# Designing a nanobody against an actinomycete alpha/beta hydrolase

The target is an alpha/beta hydrolase fold protein from Actinomycetes, possibly one domain of a larger chain.

Target sequence: MVLLSHDMVGTGDTVVLLHSSVCDRRMWDPQWQSLLDAGYRVVRCDFRGYGQTPVPDAPNNNADDVRELLDALGIEQTAVVGSSYGGRVALEFAARWPNRVSALALLCAGSPHHEPTAELDTFDAEEEALVDADDLDGAVELNVRTWLGPDADDETRERVRGMQRHAYDVQLAAEGEYDQLEADCELSTITARTLIVSGKHDLDYFQQVAIDLADRLSDARHVQLPWGGHLPSLERPAETATLLKDFLNASS

Starting nanobody: QVQLQESGGGSVQAGGSLTLSCAASGYTFSTYNMGWFRQAPGKENEGVAAIYYRKNGTTYADSVKGRFTISRDNAKDTVYLRMNSLKPEDTAIYYCASIYYGPQGHTIREYWGQGTQVTVSS

Here is the predicted structure of the unmutated complex.
Amino acid sequence: MVLLSHDMVGTGDTVVLLHSSVCDRRMWDPQWQSLLDAGYRVVRCDFRGYGQTPVPDAPNNNADDVRELLDALGIEQTAVVGSSYGGRVALEFAARWPNRVSALALLCAGSPHHEPTAELDTFDAEEEALVDADDLDGAVELNVRTWLGPDADDETRERVRGMQRHAYDVQLAAEGEYDQLEADCELSTITARTLIVSGKHDLDYFQQVAIDLADRLSDARHVQLPWGGHLPSLERPAETATLLKDFLNASS
Amino acid sequence: QVQLQESGGGSVQAGGSLTLSCAASGYTFSTYNMGWFRQAPGKENEGVAAIYYRKNGTTYADSVKGRFTISRDNAKDTVYLRMNSLKPEDTAIYYCASIYYGPQGHTIREYWGQGTQVTVSS
């Protein structure tokens, strides 16, 4: 399989940005220049079937795909920022290759070690029904309504619609689909200092994951955003950029 | 109670054929991806074949391409693995797996059968 489509700019310590399954790497546009101005080398990528990365042509593991990208770029160690599904991938990456991760920031992340909730199952069933009925406009609106908190402006909502519609178009046009492989991992192997961010307006699954991770990880701090929905980096971009920079700039 | 029950294993001479079946119960079979995995003595578990629910797309391990065929019957909640041109290296315990991936990637549910032995003699 080809490497993940990506952007890399800057010099200095590396930060890798992993997108939500609601979005693609463009979700990081509001933080991109701010992180570069702070002196980081910034990398962002599209998971398979998102943005400019083709759908898989064989079963794949998303953390393996990220590792292969970083190896090809010559990056031995990096801070990792993951949003939602990207947070789930970041957790697996940090657990499997703890020496590769200097700091870990998780924004409303899922976890491979936490059971889905009834609320999340309800969303899955609704989205699946819309897609199976070929109501892609309805599926896009369900995602925008569900995942963007009340502070997201109309321009942000429109960008998310575009990213979601593109992902549906690419994934549903593919002749086949392939398993996303899970790798066994132990969260206890994560040694990176960790920022865990949750939104008070987010679905209960993601809030529960944040609490569970704060209890499991040896060097973690949990911040719950009273204004935050599921995608705080898009809902209050400047405030989230400041939170990330303050975290990344702090020494361990 | 979710159950996956494999059947159709047994002994066969090299060059022979077997068809494995896996009957599923206790969940909505039609929305799950299905796969066959195998574990030979002293080896790690490897994926053999998968069939995906949305478009019935299939994948195969390189070692079995052209010899094995996976198929499913959603009316009977059953997945099949037709194995032709069997070789001694196909000897293993074969496991059926049923896998659900939620659309945002956070809901993953896996169910595994107990396995059925396939033995291929030289």

The site combines helices, including residues 120–132, with loops, including residues 174–182. The binder meets it mainly through CDR2 and CDR3. Numbering runs sequentially along each chain, without an antibody scheme.

All structures and outcomes here are model predictions, not experimental results. Each candidate makes substitutions in the binder and is compared with the current lead, initially the starting nanobody.

## 1. Y100R

In CDR3, Y100 only grazes target D124 and E128. True or false: Y100R changes predicted binding very little.

Result: False; predicted binding deteriorates, and the substitution is dropped. The model cannot place the variant reliably, so contacts offer no explanation. Nearby acids evidently do not guarantee that arginine helps.

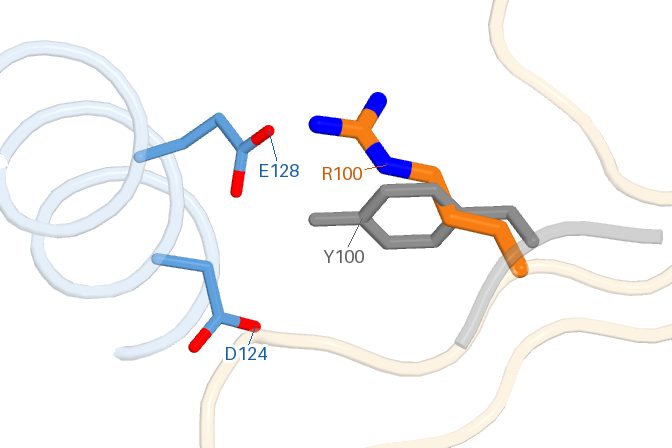
Y100R is shown beside target D124 and E128, with the old side chain gray, the new one orange and target residues blue. The close-ups each come from a single predicted structure, whose polar contacts are dashed; a bond that most other predictions lack is treated as absent in the text.

## 2. I99D

I99, in CDR3, makes no lasting target contact. What consequence does I99D have for predicted binding?

Result: Predicted binding becomes much weaker, so I99 stays. No dependable pose emerges. Isoleucine may support the loop's shape, or aspartate may be repelled by this acidic site.

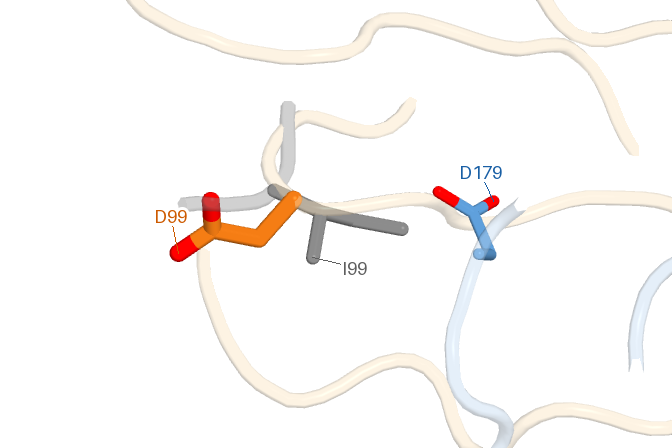
I99D is laid onto the earlier design's pose, with target D179.

## 3. G57H

G57, in CDR2, has no consistent contact with the target. Up, down or flat: how does G57H affect predicted binding?

Result: Up, and this candidate becomes the current lead. H57 rests against target G176 and hydrogen-bonds to the E177 backbone, probably adding an anchor that glycine cannot supply. Elsewhere, binder Y52 gains a hydrogen bond to target D179, while binder Y101 loses its bond to target Q180.

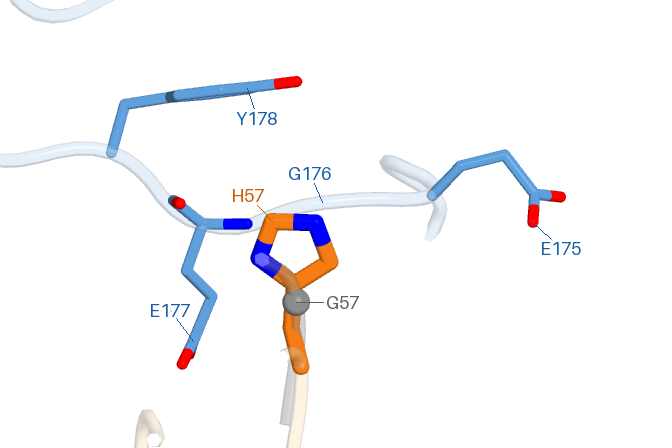
G57H is shown with target E175 through Y178.

## 4. Y52H

In CDR2, Y52 lies against target E177 and Y178 and hydrogen-bonds to D179. Is predicted binding preserved with Y52H?

Result: No, it is predicted to fall sharply, and Y52 stays. The variant's pose is uncertain. Histidine may be too short to provide both tyrosine's ring contact and its hydrogen bond.

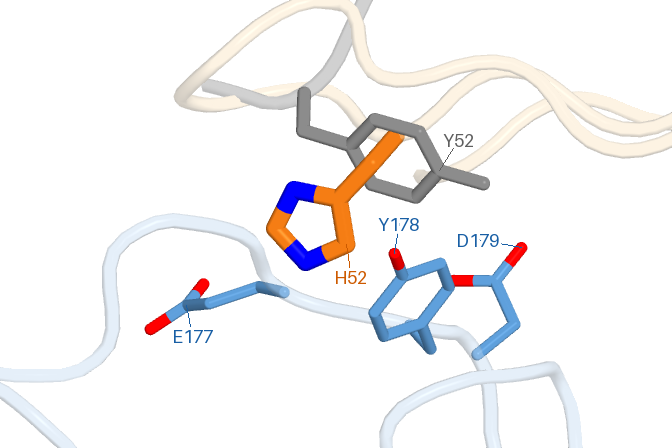
Y52H is shown with target E177, Y178 and D179.

## 5. Q104K

In CDR3, Q104 hydrogen-bonds to target S21 and N143 and touches F123 and W147. True or false: Q104K changes predicted binding very little.

Result: False; predicted binding improves, and Q104K joins the current lead. K104 keeps a backbone bond to target S21, touches V22 and F123, hydrogen-bonds to N143 and Q164, and forms a salt bridge with E127. A long chain with a charged tip seems to suit this mix of nonpolar and polar neighbors.

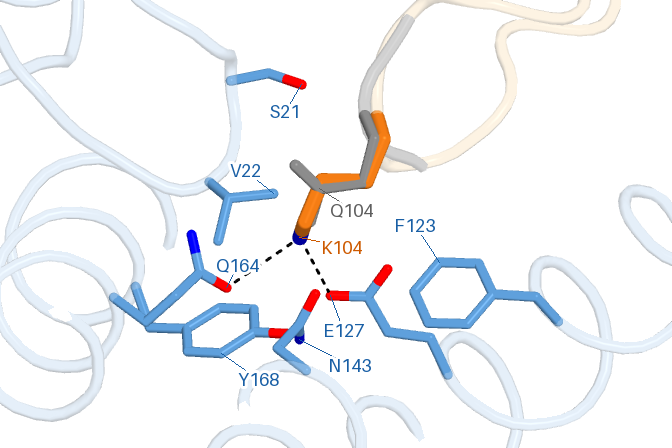
Q104K is shown with target S21, V22, F123, E127, N143, Q164 and Y168.

## 6. Y53R and Y101R

Y53, in CDR2, brushes target E128, D132 and E177, while Y101, in CDR3, lies against D179 and Q180. What do Y53R and Y101R together do to predicted binding?

Result: Predicted binding becomes stronger, and both are carried forward. R53 forms a salt bridge with target D132, and R101 touches Q180 and hydrogen-bonds to its backbone. Positive charge plausibly complements the acidic surface, but neither substitution can be credited alone.

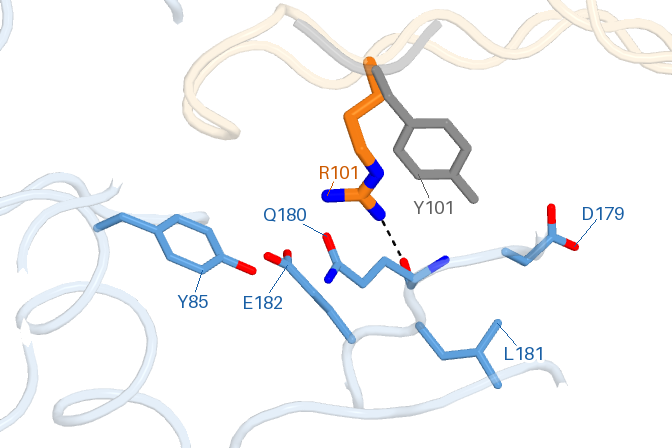
Y101R is shown with target Y85 and D179 through E182.

## 7. I108V

In CDR3, I108 makes only faint contact with target R88 and E182. Up, down or flat: how does I108V affect predicted binding?

Result: Flat, so I108 stays. V108 touches the same residues just as lightly, suggesting that the missing methyl group contributes little.

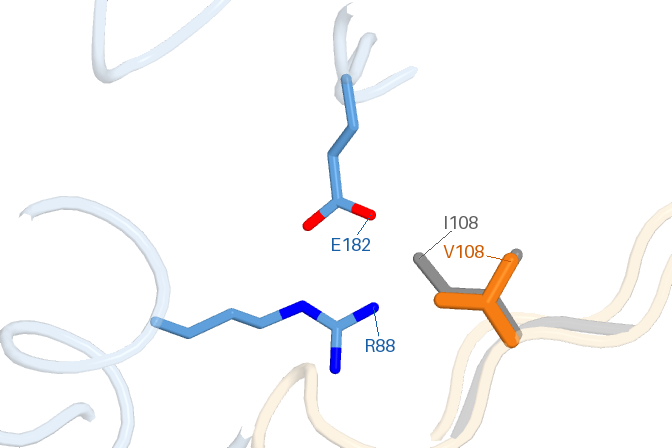
I108V is shown with target R88 and E182.

## 8. Y52E and P103R

Y52 contacts target E177, Y178 and D179, and P103, in CDR3, sits against D124, E127 and E128. Is predicted binding preserved with Y52E and P103R?

Result: No, predicted binding is reduced, and both are dropped. R103 forms a salt bridge with target E128, but E52 loses the D179 bonds and puts its negative charge beside E177. Binder Y100 also loses contact with target E128. Repulsion at position 52 is a plausible cause, though the pair cannot be separated.

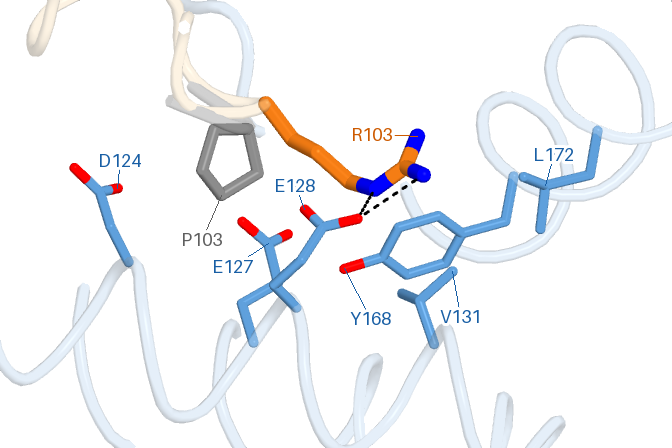
P103R is shown with target D124, E127, E128, V131, Y168 and L172.

## 9. G102S and P103L

In CDR3, G102 skims target D124 and E128, while P103 rests on both and on E127. True or false: G102S with P103L changes predicted binding very little.

Result: True, and neither is kept. S102 touches target D124, and L103 meets E127, E128 and V131. Binder R53 and R54 gain salt bridges to target E128 as binder Y100 loses its hydrogen bond there, so gains and losses may cancel.

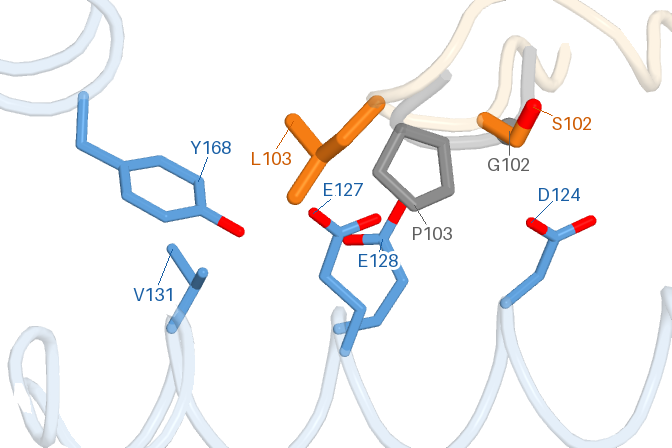
G102S and P103L are shown with target D124, E127, E128, V131 and Y168.

## 10. R53P and T107K

R53 pairs with target D132, while T107, in CDR3, touches P116 and hydrogen-bonds to D124. What consequence do R53P and T107K have for predicted binding?

Result: Predicted binding becomes much weaker, and both are discarded. P53 holds no regular target contact and may distort CDR2. K107 gives up the D124 bond for a salt bridge with target D121, which binder R109 leaves for E115. Either substitution could be responsible.

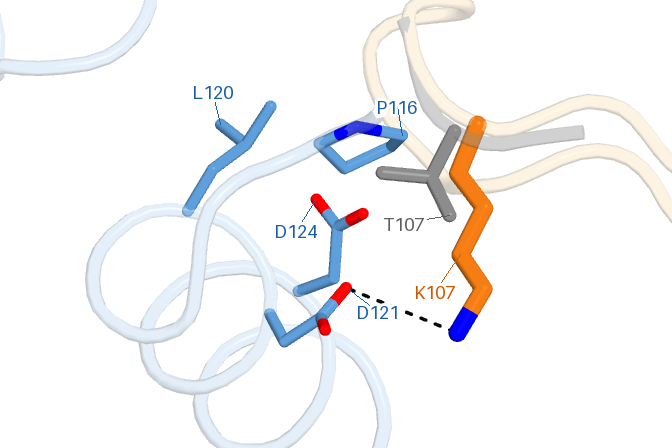
T107K is shown with target P116, L120, D121 and D124.

## 11. Y52L and T107V

Y52 and T107 hydrogen-bond to target D179 and D124, respectively. Up, down or flat: how do Y52L and T107V affect predicted binding?

Result: Down, so the current lead stands. L52 retains only contact with target E177, and V107 touches P116, L120 and D124. Each substitution removes a hydroxyl and its hydrogen bonding, which probably costs more than the new nonpolar contact returns. Their separate effects are unknown.

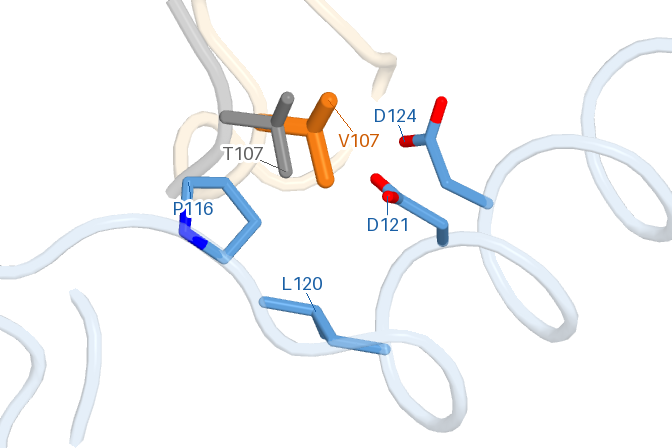
T107V is shown with target P116, L120, D121 and D124.

## 12. H57W

H57 touches target G176 and E177 and hydrogen-bonds to the E177 backbone. Is predicted binding preserved with H57W?

Result: Yes, predicted binding is essentially preserved, and H57 stays. W57 keeps those contacts and also reaches target E175. The larger ring appears to fit without adding any benefit.

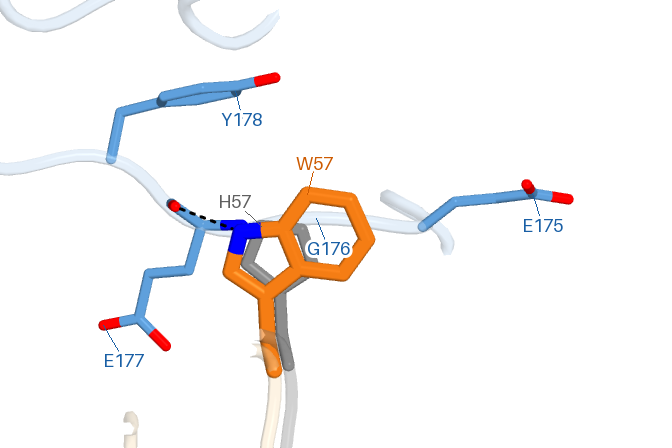
H57W is shown with target E175 through Y178.

## 13. R53Y and Y100F

R53 forms a salt bridge with target D132, and Y100 touches and hydrogen-bonds to E128. True or false: R53Y with Y100F changes predicted binding very little.

Result: False; predicted binding deteriorates, and neither is kept. The restored Y53 hydrogen-bonds to target E128 instead of pairing with D132. F100, lacking a hydroxyl, simply lies against D124. The lost salt bridge, the lost hydroxyl or both may matter.

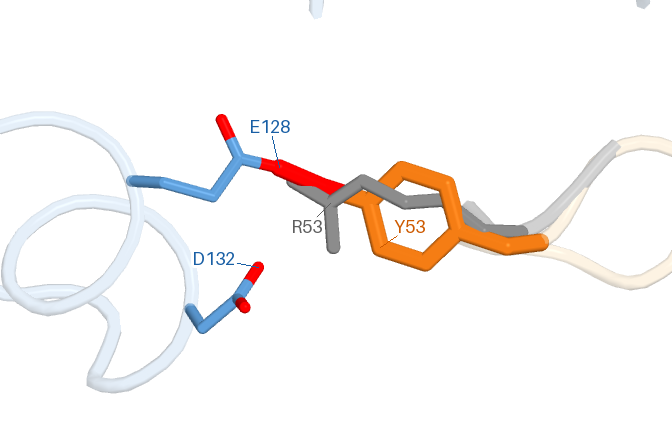
R53Y is shown with target E128 and D132.

## 14. K104Y

K104 pairs with target E127, hydrogen-bonds to S21, N143 and Q164, and touches V22 and F123. What does K104Y do to predicted binding?

Result: Predicted binding becomes weaker, so K104 stays. Y104 keeps those hydrogen bonds and adds one to target Y168, but loses the salt bridge. Since glutamine and tyrosine both trail lysine, positive charge is probably what counts here.

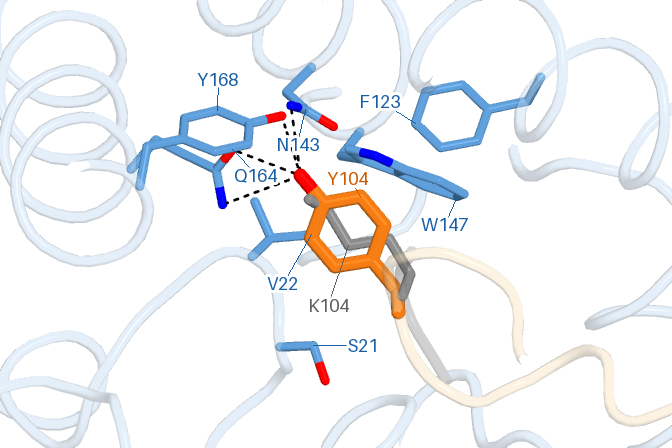
K104Y is shown with target S21, V22, F123, N143, W147, Q164 and Y168.

## 15. H57N

H57 lies along target G176 and E177, bonding to the latter's backbone. Up, down or flat: how does H57N affect predicted binding?

Result: Flat, and H57 is retained. N57 still touches target G176 and bonds to the E177 backbone. Histidine, tryptophan and asparagine share that bond, suggesting that it matters more than side-chain size.

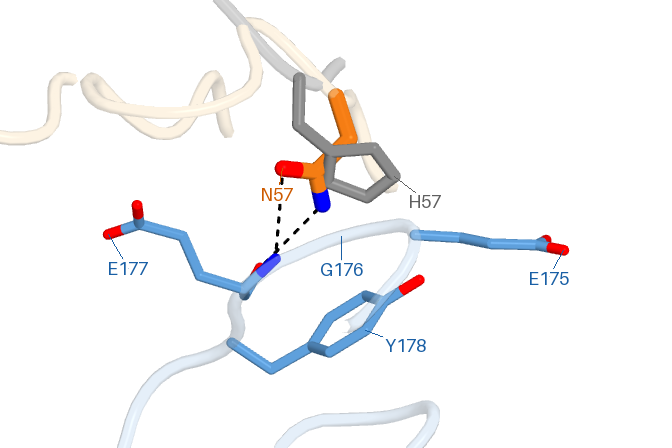
H57N is shown with target E175 through Y178.

## What this target wants from a binder

The best design is candidate 6, carrying Y53R, G57H, Y101R and Q104K. It is predicted to bind far better than the start, with moderate confidence in the modelled interface.

Final sequence: QVQLQESGGGSVQAGGSLTLSCAASGYTFSTYNMGWFRQAPGKENEGVAAIYRRKNHTTYADSVKGRFTISRDNAKDTVYLRMNSLKPEDTAIYYCASIYRGPKGHTIREYWGQGTQVTVSS

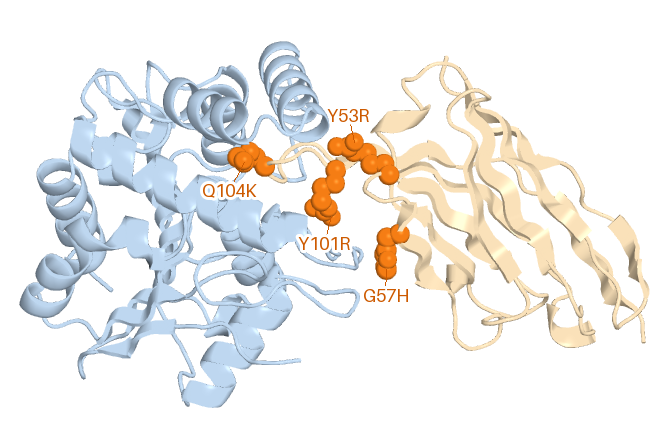
The final complex shows the target in pale blue, the binder in pale orange and side chains that differ from the start as orange spheres.

The predictions favor positive charge at particular binder positions: lysine at 104, facing target E127, and the jointly introduced arginines at 53 and 101, facing D132 and Q180. They favor tyrosine at 52 against target residues 177–179, and a hydrogen-bond donor at 57 for the E177 backbone.

The hydroxyls of binder Y100 and T107, which meet target E128 and D124, seem worth keeping, although the evidence comes mostly from paired substitutions. Binder K55, T59, H106 and R109 also carry the interface but are never varied. Position 108 tolerates valine, and positions 102 and 103 tolerate serine and leucine together.

The predictions argue against replacing Y52, placing aspartate at 99 or arginine at 100, removing the charge at 104, or combining proline at 53 with lysine at 107. Even on this acidic surface, a new salt bridge is not expected to guarantee stronger binding when established contacts are lost.